Target, the Staphylococcus tRNA threonylcarbamoyladenosine biosynthesis protein TsaE: MIRINNLHEMDTFAAKLVSTLVTGDLILLNGDLGAGKTTLAQFIGKHLGVKRHINSPTFNIIKSYQGSKLKMHHMDCYRLEGMEEDLGFDEYFDDDGISIVEWSQFIQDLLPEEHLTIDIHIINEQERELSLNAQGKHYEAIKEAIENEYFID

Starting minibinder, 90 residues: GFLPYSEEEIEEYKKEFRKKLEKAFEEARKRGKKEVFGHLFFQNPETGDWVEIVFMGKSIEELLDKLEKNLKEEDGNDLKLIKASPDLLR

In silico complex, binder last:
């Protein structure tokens, strides 16, 4: 578990994460409403070189942004519960850039098998704990690289 | 940077999108689908920066409301709407 004590530490975590990512990578963000999924996505986008303000795609399903390093495909699947139809998510997962998915349980059957999941646990108003769960060898290496930076001491 | 969209510009975009949505909802009805998707592409013509947006709705008015909200939001990012088209489920 990685302890995040404030927004600055969340920003630092996002920088470390982005340094490990390559085009085509898929990050799933899990957590309760208000846990900081969109905040983490904003910091990830910042470190990918997105210049624009990144909003929760609350009424939008997908927002894709140009970044100076990589594209960012930001998806919020909250409103897709019970939907049976494929919306073409594979075009975004297969595209160059980084895919960031909030509420991915609502498209579970459509997800690539390999991905990194970040669970955001609320400790209190300012503090979070992050759990990293890797699916696939590439993401296991990402998880290990990140955790080594936090647990060396 | 770019000036805010005027109310007249917003109404023009909505009018154009409505025509496309009328056709898209007619086709959706024939296929037994309840939702239609909107696909927007915004770009700064000087820098080439862009944003792509996908949203959905069950009525023409819902999708027009979402178009207007996106126009106002991206206005603050110096982006111009280049393309607005409905899309059907795959």
């Amino acid at each position: 578990m990685i302890r995040i004590n404030n927004l600055h530490e969340m920003d630092t975590f996002a920088a470390k994460l982005v340094s490990t990512l390559v085009t085509g990578d898929l990050i799933l963000l899990n957590g309760d409403l208000g846990a900081g999924k969109t905040t983490l996505a904003q910091f990830i986008g910042k470190h990918l070189g997105v210049k624009r303000h990144i909003n929760s795609p609350t009424f939008n399903i997908i927002k894709s942004y140009q970044g100076s390093k990589l594209k960012m495909h930001h998806m919020d699947c909250y409103r897709l519960e019970g939907m049976e139809e494929d919306l073409g998510f594979d075009e975004y997962f297969d595209d160059d850039g980084i895919s960031i998915v909030e509420w991915s349980q609502f498209i579970q059957d459509l997800l690539p098998e390999e991905h990194l999941t970040i669970d955001i646990h609320i400790i209190n108003e300012q503090e979070r704990e992050l759990s990293l769960n890797a699916q696939g060898k590439h993401y296991e290496a990402i998880k290990e690289a990140i955790e080594n930076e936090y647990f060396i001491d | 940077g770019f000036l805010p969209y005027s109310e007249e510009e917003i109404e023009e975009y909505k009018k154009e999108f409505r025509k496309k949505l009328e056709k898209a909802f007619e086709e959706a009805r024939k296929r037994g689908k309840k939702e239609v998707f909107g696909h927007l592409f915004f770009q700064n013509p000087e820098t080439g920066d862009w944003v792509e947006i996908v949203f959905m709705g069950k009525s023409i008015e819902e999708l027009l409301d979402k178009l207007e909200k996106n126009l106002k939001e991206e206005d603050g990012n110096d982006l111009k709407l280049i393309k607005a088209s409905p899309d059907l489920l795959r």

The site centred on TsaE strand I61–Y65, which paired with the binder's second strand through backbone hydrogen bonds. Around it, the target presented basic R52 and K63, hydrophobic F59, M83 and L87, and acidic E85 and E91. All structures were predicted, and all differences in binding came from a computational assessment of those structures, not from measurement. Each trial modified the best design so far, the incumbent.

## Trial 1: E52N

Binder E52 paired its backbone with target S64, while hydrogen-bonding and packing against target Y92. Asparagine left the ranking essentially unchanged, and the starting design stayed. Only the backbone bond survived at this position, suggesting that the tyrosine contact was dispensable.

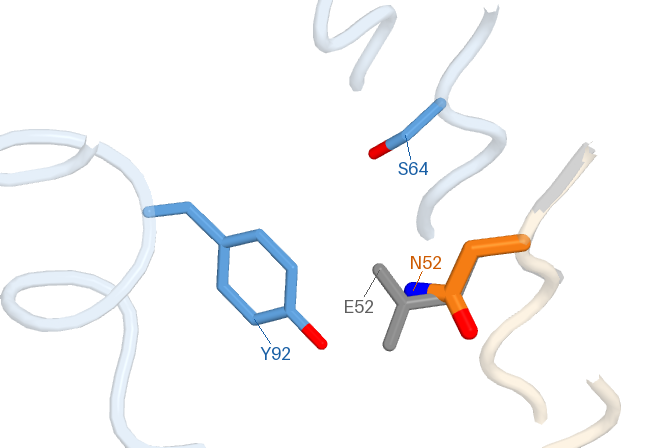
E52N beside target S64 and Y92, with the old side chain gray, the new one orange and target residues blue. Dashes in these pictures mark polar contacts in a single prediction; a bond that most other predictions lack is treated as absent in the text.

## Trial 2: I53M/F55L/N70P

On the binder's second strand, I53 touched target N60 and K63, and F55 touched N60; helical N70 engaged target F59 and N60. The variant ranked far worse. Methionine and leucine each retained some packing, but proline had no stable contact, and a backbone bond to target I61 disappeared. Proline may have distorted the helix, although its effect was not isolated.

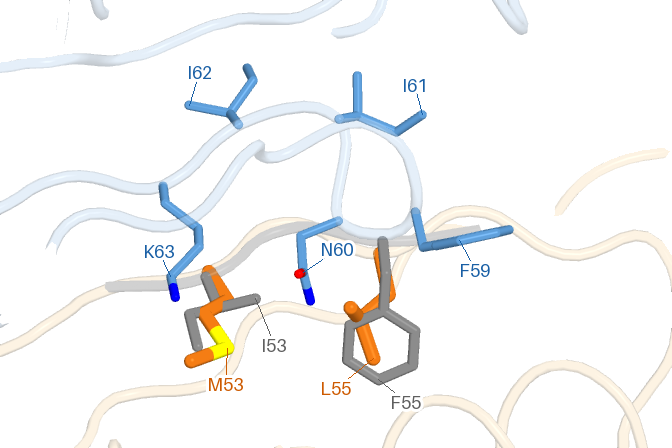
I53M/F55L with target F59 through K63.

## Trial 3: K33Y/E73Q/L79V

In the binder's loops, K33 and E73 formed salt bridges with target E85 and K63, respectively, and L79 lay against target R52. The result was a near tie, leaving the incumbent in place. Valine preserved the packing while both bridges vanished, so these probably exposed ion pairs seemed to contribute little.

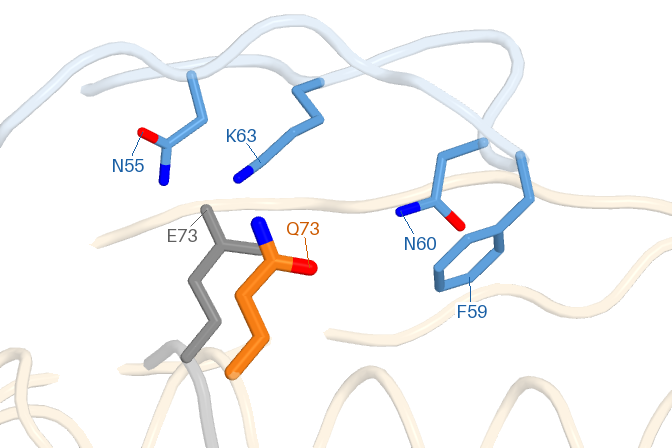
E73Q near target N55, F59, N60 and K63.

## Trial 4: K33R/N70V/R90N

Binder K33 paired with target E85, N70 hydrogen-bonded to target N60, and terminal R90 bridged to target E91. A predicted loss followed. Arginine maintained the first interaction, but valine and asparagine only grazed TsaE. Losing the polar contacts at either 70 or 90 could have been responsible.

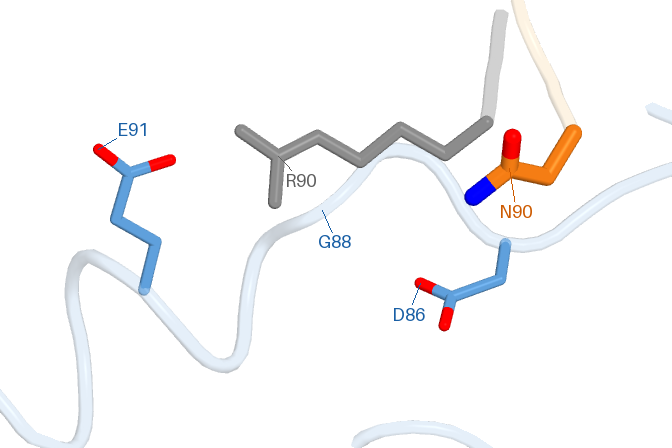
R90N with target D86, G88 and E91.

## Trial 5: E52L/E74R

Binder E52 contacted target S64 and Y92, while loop residue E74 formed a salt bridge with target K63. The predicted loss was large. The variant could not be placed reliably on TsaE, so its contacts were unknown. Reversing a charge beside a basic patch was a plausible cause, though leucine could have contributed.

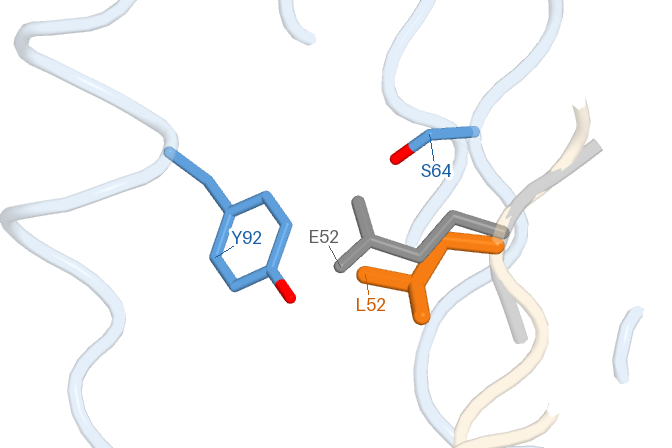
E52L overlaid on the earlier design's pose, beside target S64 and Y92.

## Trial 6: D49T/W50S/F55T

Along the binder's pairing strand, D49 bridged to target R52, W50 covered target S64, Y65, Q66 and K71, and F55 met target N60. This combination ranked worse. Binder T55 gained hydrogen bonds, but T49 lacked the salt bridge and serine scarcely reached the surface that tryptophan had covered. The new bonds apparently could not compensate.

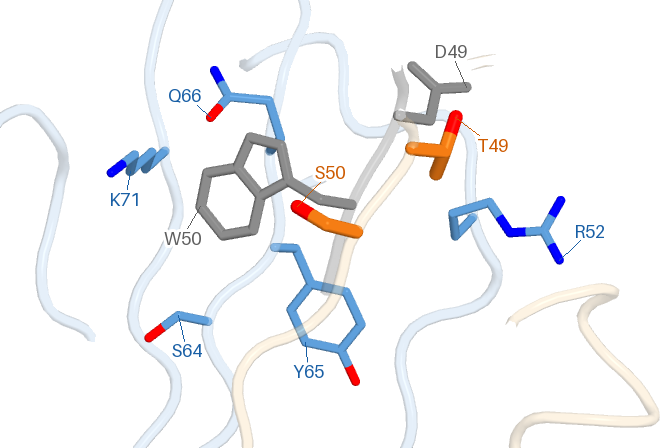
D49T/W50S with target R52, S64, Y65, Q66 and K71.

## Trial 7: W50L/E52N/V54L

Binder W50 lay across target S64–Q66, E52 touched target Y92, and V54 rested on target I62. Replacing them produced a large predicted loss. Backbone pairing persisted at 52 and 54, but L50 made only glancing contact. Since E52N alone had been neutral, suspicion fell on the missing aromatic ring or on leucine at 54, which suits strands less than valine does.

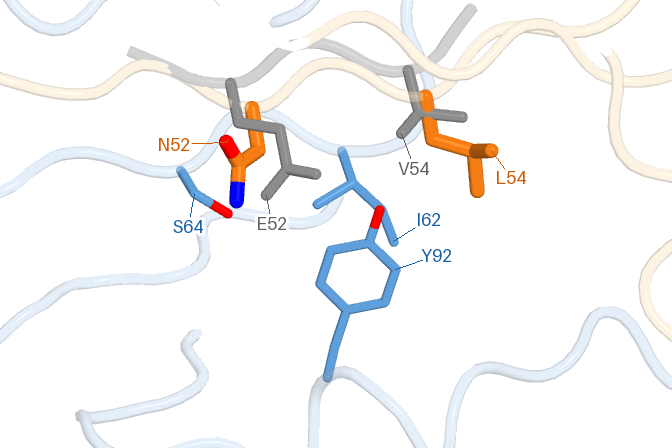
E52N/V54L beside target I62, S64 and Y92.

## Trial 8: E52R

This change reversed the charge of the binder glutamate that contacted target Y92. The design ranked about the same and was not retained. Like asparagine, arginine kept just the backbone bond to target S64, again suggesting that the main chain mattered most here.

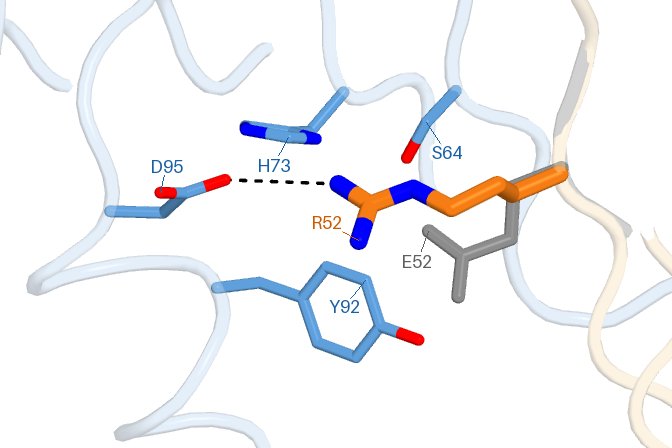
E52R among target S64, H73, Y92 and D95.

## Trial 9: E35Y/D87N

Of these binder loop residues, E35 brushed target M83 and D87 had no consistent partner. The pair ranked better and became the incumbent. Tyrosine packed against target M83 and E85, neighbouring binder K34 also engaged that glutamate, and asparagine lightly touched target Y92. Added packing or reduced negative charge near an acidic loop could explain the gain.

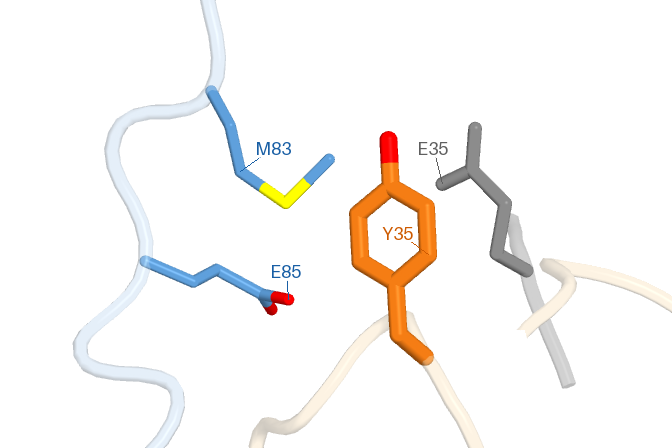
E35Y with target M83 and E85.

## Trial 10: L63A/D78Y

Binder L63, in the second helix, made no lasting target contact; loop residue D78 bridged to target R52 in this incumbent. The variant ranked worse. Neither replacement held a contact with TsaE, and binder D49 also lost its bridge to that arginine. Weaker charge pairing or poorer packing within the binder may have been the cost.

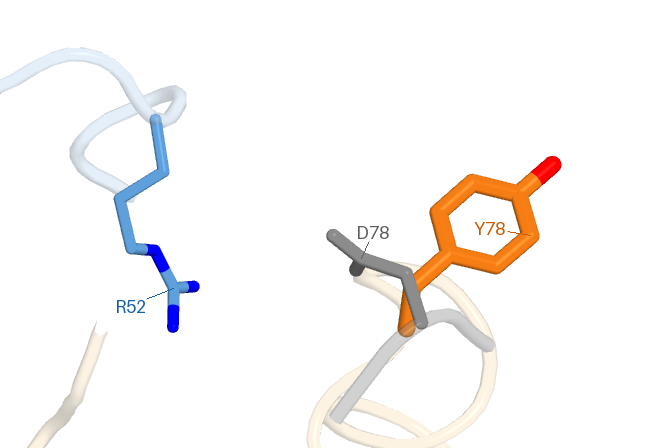
D78Y near target R52.

## Trial 11: K33Y/V54W

Binder K33 now hydrogen-bonded to the backbone of target D86, and V54 touched target I62 and Y92. The outcome was a predicted loss. Tyrosine gave up the hydrogen bond, whereas tryptophan kept valine's partners. Because K33Y had been tolerated in trial 3, excess bulk at 54 seemed the likelier cause.

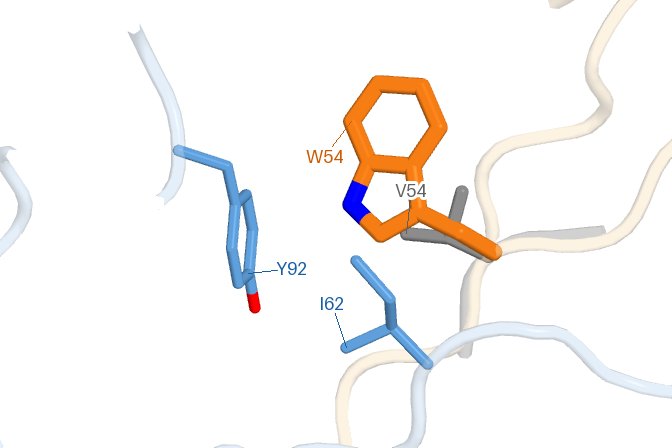
V54W beside target I62 and Y92.

## Trial 12: W50Q/V54M

Binder W50 still spanned target S64–Q66 and K71, with V54 against target I62 and Y92. The double change ranked worse. Methionine preserved the contacts at 54, but glutamine hardly engaged TsaE. As with serine and leucine, loss of the broad indole surface offered a likely explanation.

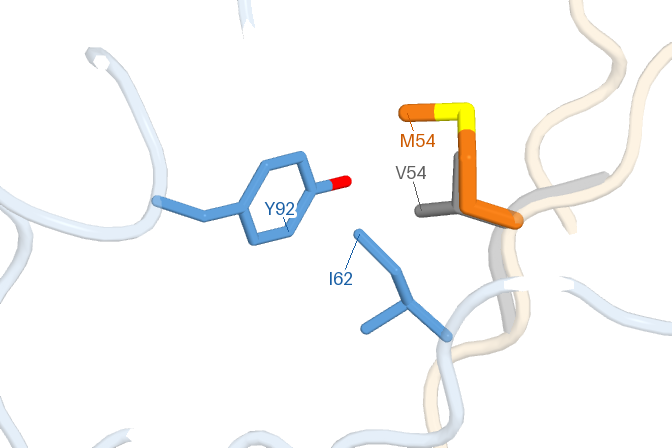
V54M with target I62 and Y92.

## Trial 13: V51I/K72R/L81T

Binder V51 touched target R52 and Y65, while K72 in the second helix and L81 in the third strand lacked regular target partners. A predicted gain made this the new incumbent. Isoleucine additionally reached target K63, and the other two positions remained out of contact. Its extra carbon may have improved the fit while preserving strand-favouring β-branching, but the changes were not separated.

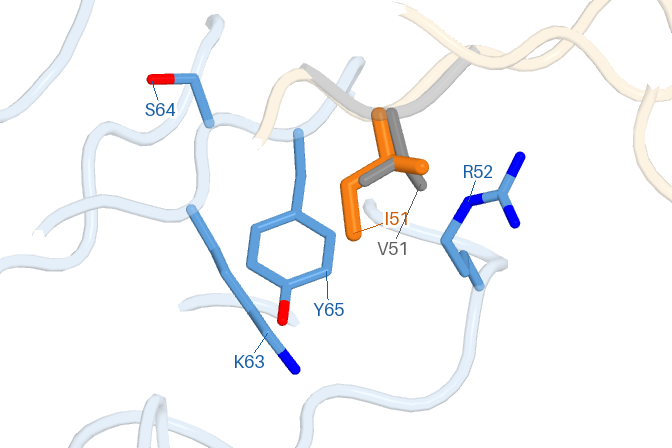
V51I among target R52, K63, S64 and Y65.

## Trial 14: N70A/E74M/N77W

Binder N70 engaged target F59 and N60, while loop residues E74 and N77 made polar contacts with target R52. The more hydrophobic set ranked worse. Tryptophan found target I54, but alanine and methionine only skimmed the surface. That packing probably could not repay the lost hydrogen bonds and salt bridge.

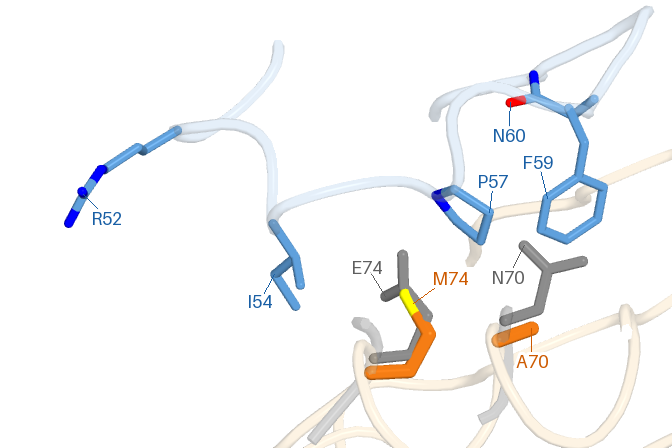
N70A/E74M with target R52, I54, P57, F59 and N60.

## Trial 15: K80V

Binder K80, on the third strand, had no persistent contact with TsaE. Valine made no appreciable difference and was not carried forward. It too stayed off the interface, consistent with a tolerant position.

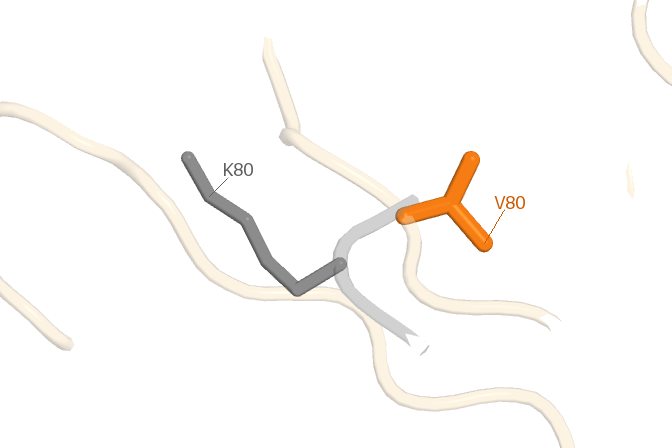
K80V, with no target residue close enough to draw.

## Trial 16: D78Y

In this incumbent, binder D78 no longer had a stable target partner. Tyrosine ranked better and was kept. It made no steady contact itself, but binder D49 and D75 gained bridges to target R52, and D75 also reached target K63. The benefit may therefore have come from a rearranged loop. The contrast with trial 10 could reflect either L63A or the different background.

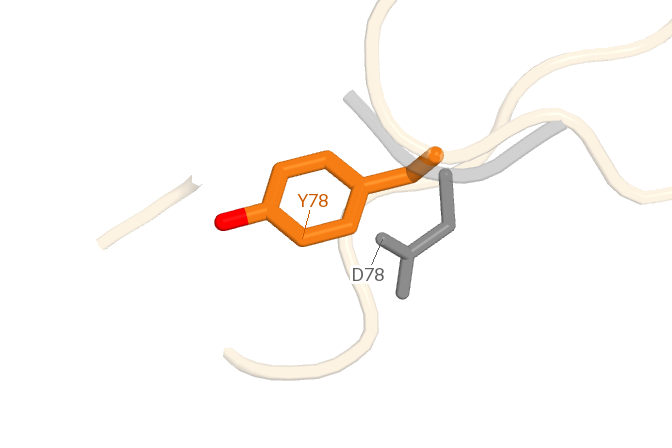
D78Y, with no target residue within drawing range.

## Trial 17: I51V/K66F

Binder I51 contacted target R52, K63 and Y65, and helical K66 leaned on target F59. Together the changes brought a predicted loss. Phenylalanine added packing with target R79, but valine no longer reached target K63, and binder D49 and D75 lost their bridges to target R52 as other bridges formed. This supported, without isolating, a preference for isoleucine at 51.

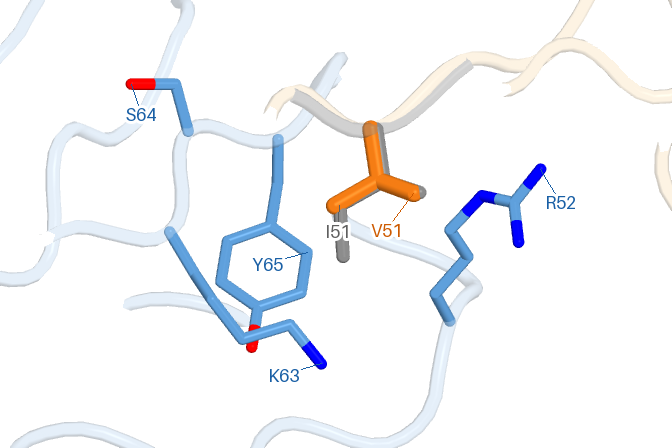
I51V beside target R52, K63, S64 and Y65.

## The resulting design

The best design came from trial 16, carried E35Y/V51I/K72R/D78Y/L81T/D87N, and ranked far better than the start, with a confidently predicted interface.

Its sequence: GFLPYSEEEIEEYKKEFRKKLEKAFEEARKRGKKYVFGHLFFQNPETGDWIEIVFMGKSIEELLDKLEKNLREEDGNYLKTIKASPNLLR

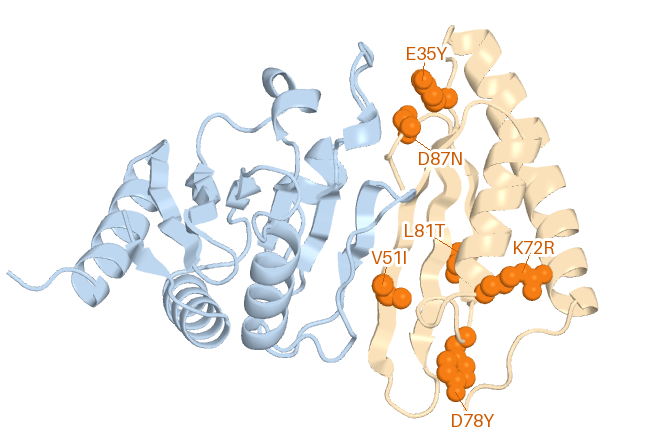
The final complex, with TsaE pale blue, the binder pale orange and side chains differing from the start as orange spheres.

The predictions favoured a binder strand paired with TsaE through the backbones of positions 50, 52 and 54. They preferred a broad aromatic at 50, isoleucine at 51 and compact valine at 54, while 52 accepted different polar side chains. On the flanks, the best design placed Y35, F37, M56 and L88 against the hydrophobic surface around target M83 and L87, N70 in a hydrogen bond with target N60, and acidic D49 and D75 at the basic patch of target R52 and K63.

Although the evidence came mostly from combined changes, the predictions argued against shrinking binder W50, enlarging V54, replacing N70 with proline or other nonpolar residues, and trading acidic side chains near the basic patch for positive or hydrophobic ones while they held a salt bridge.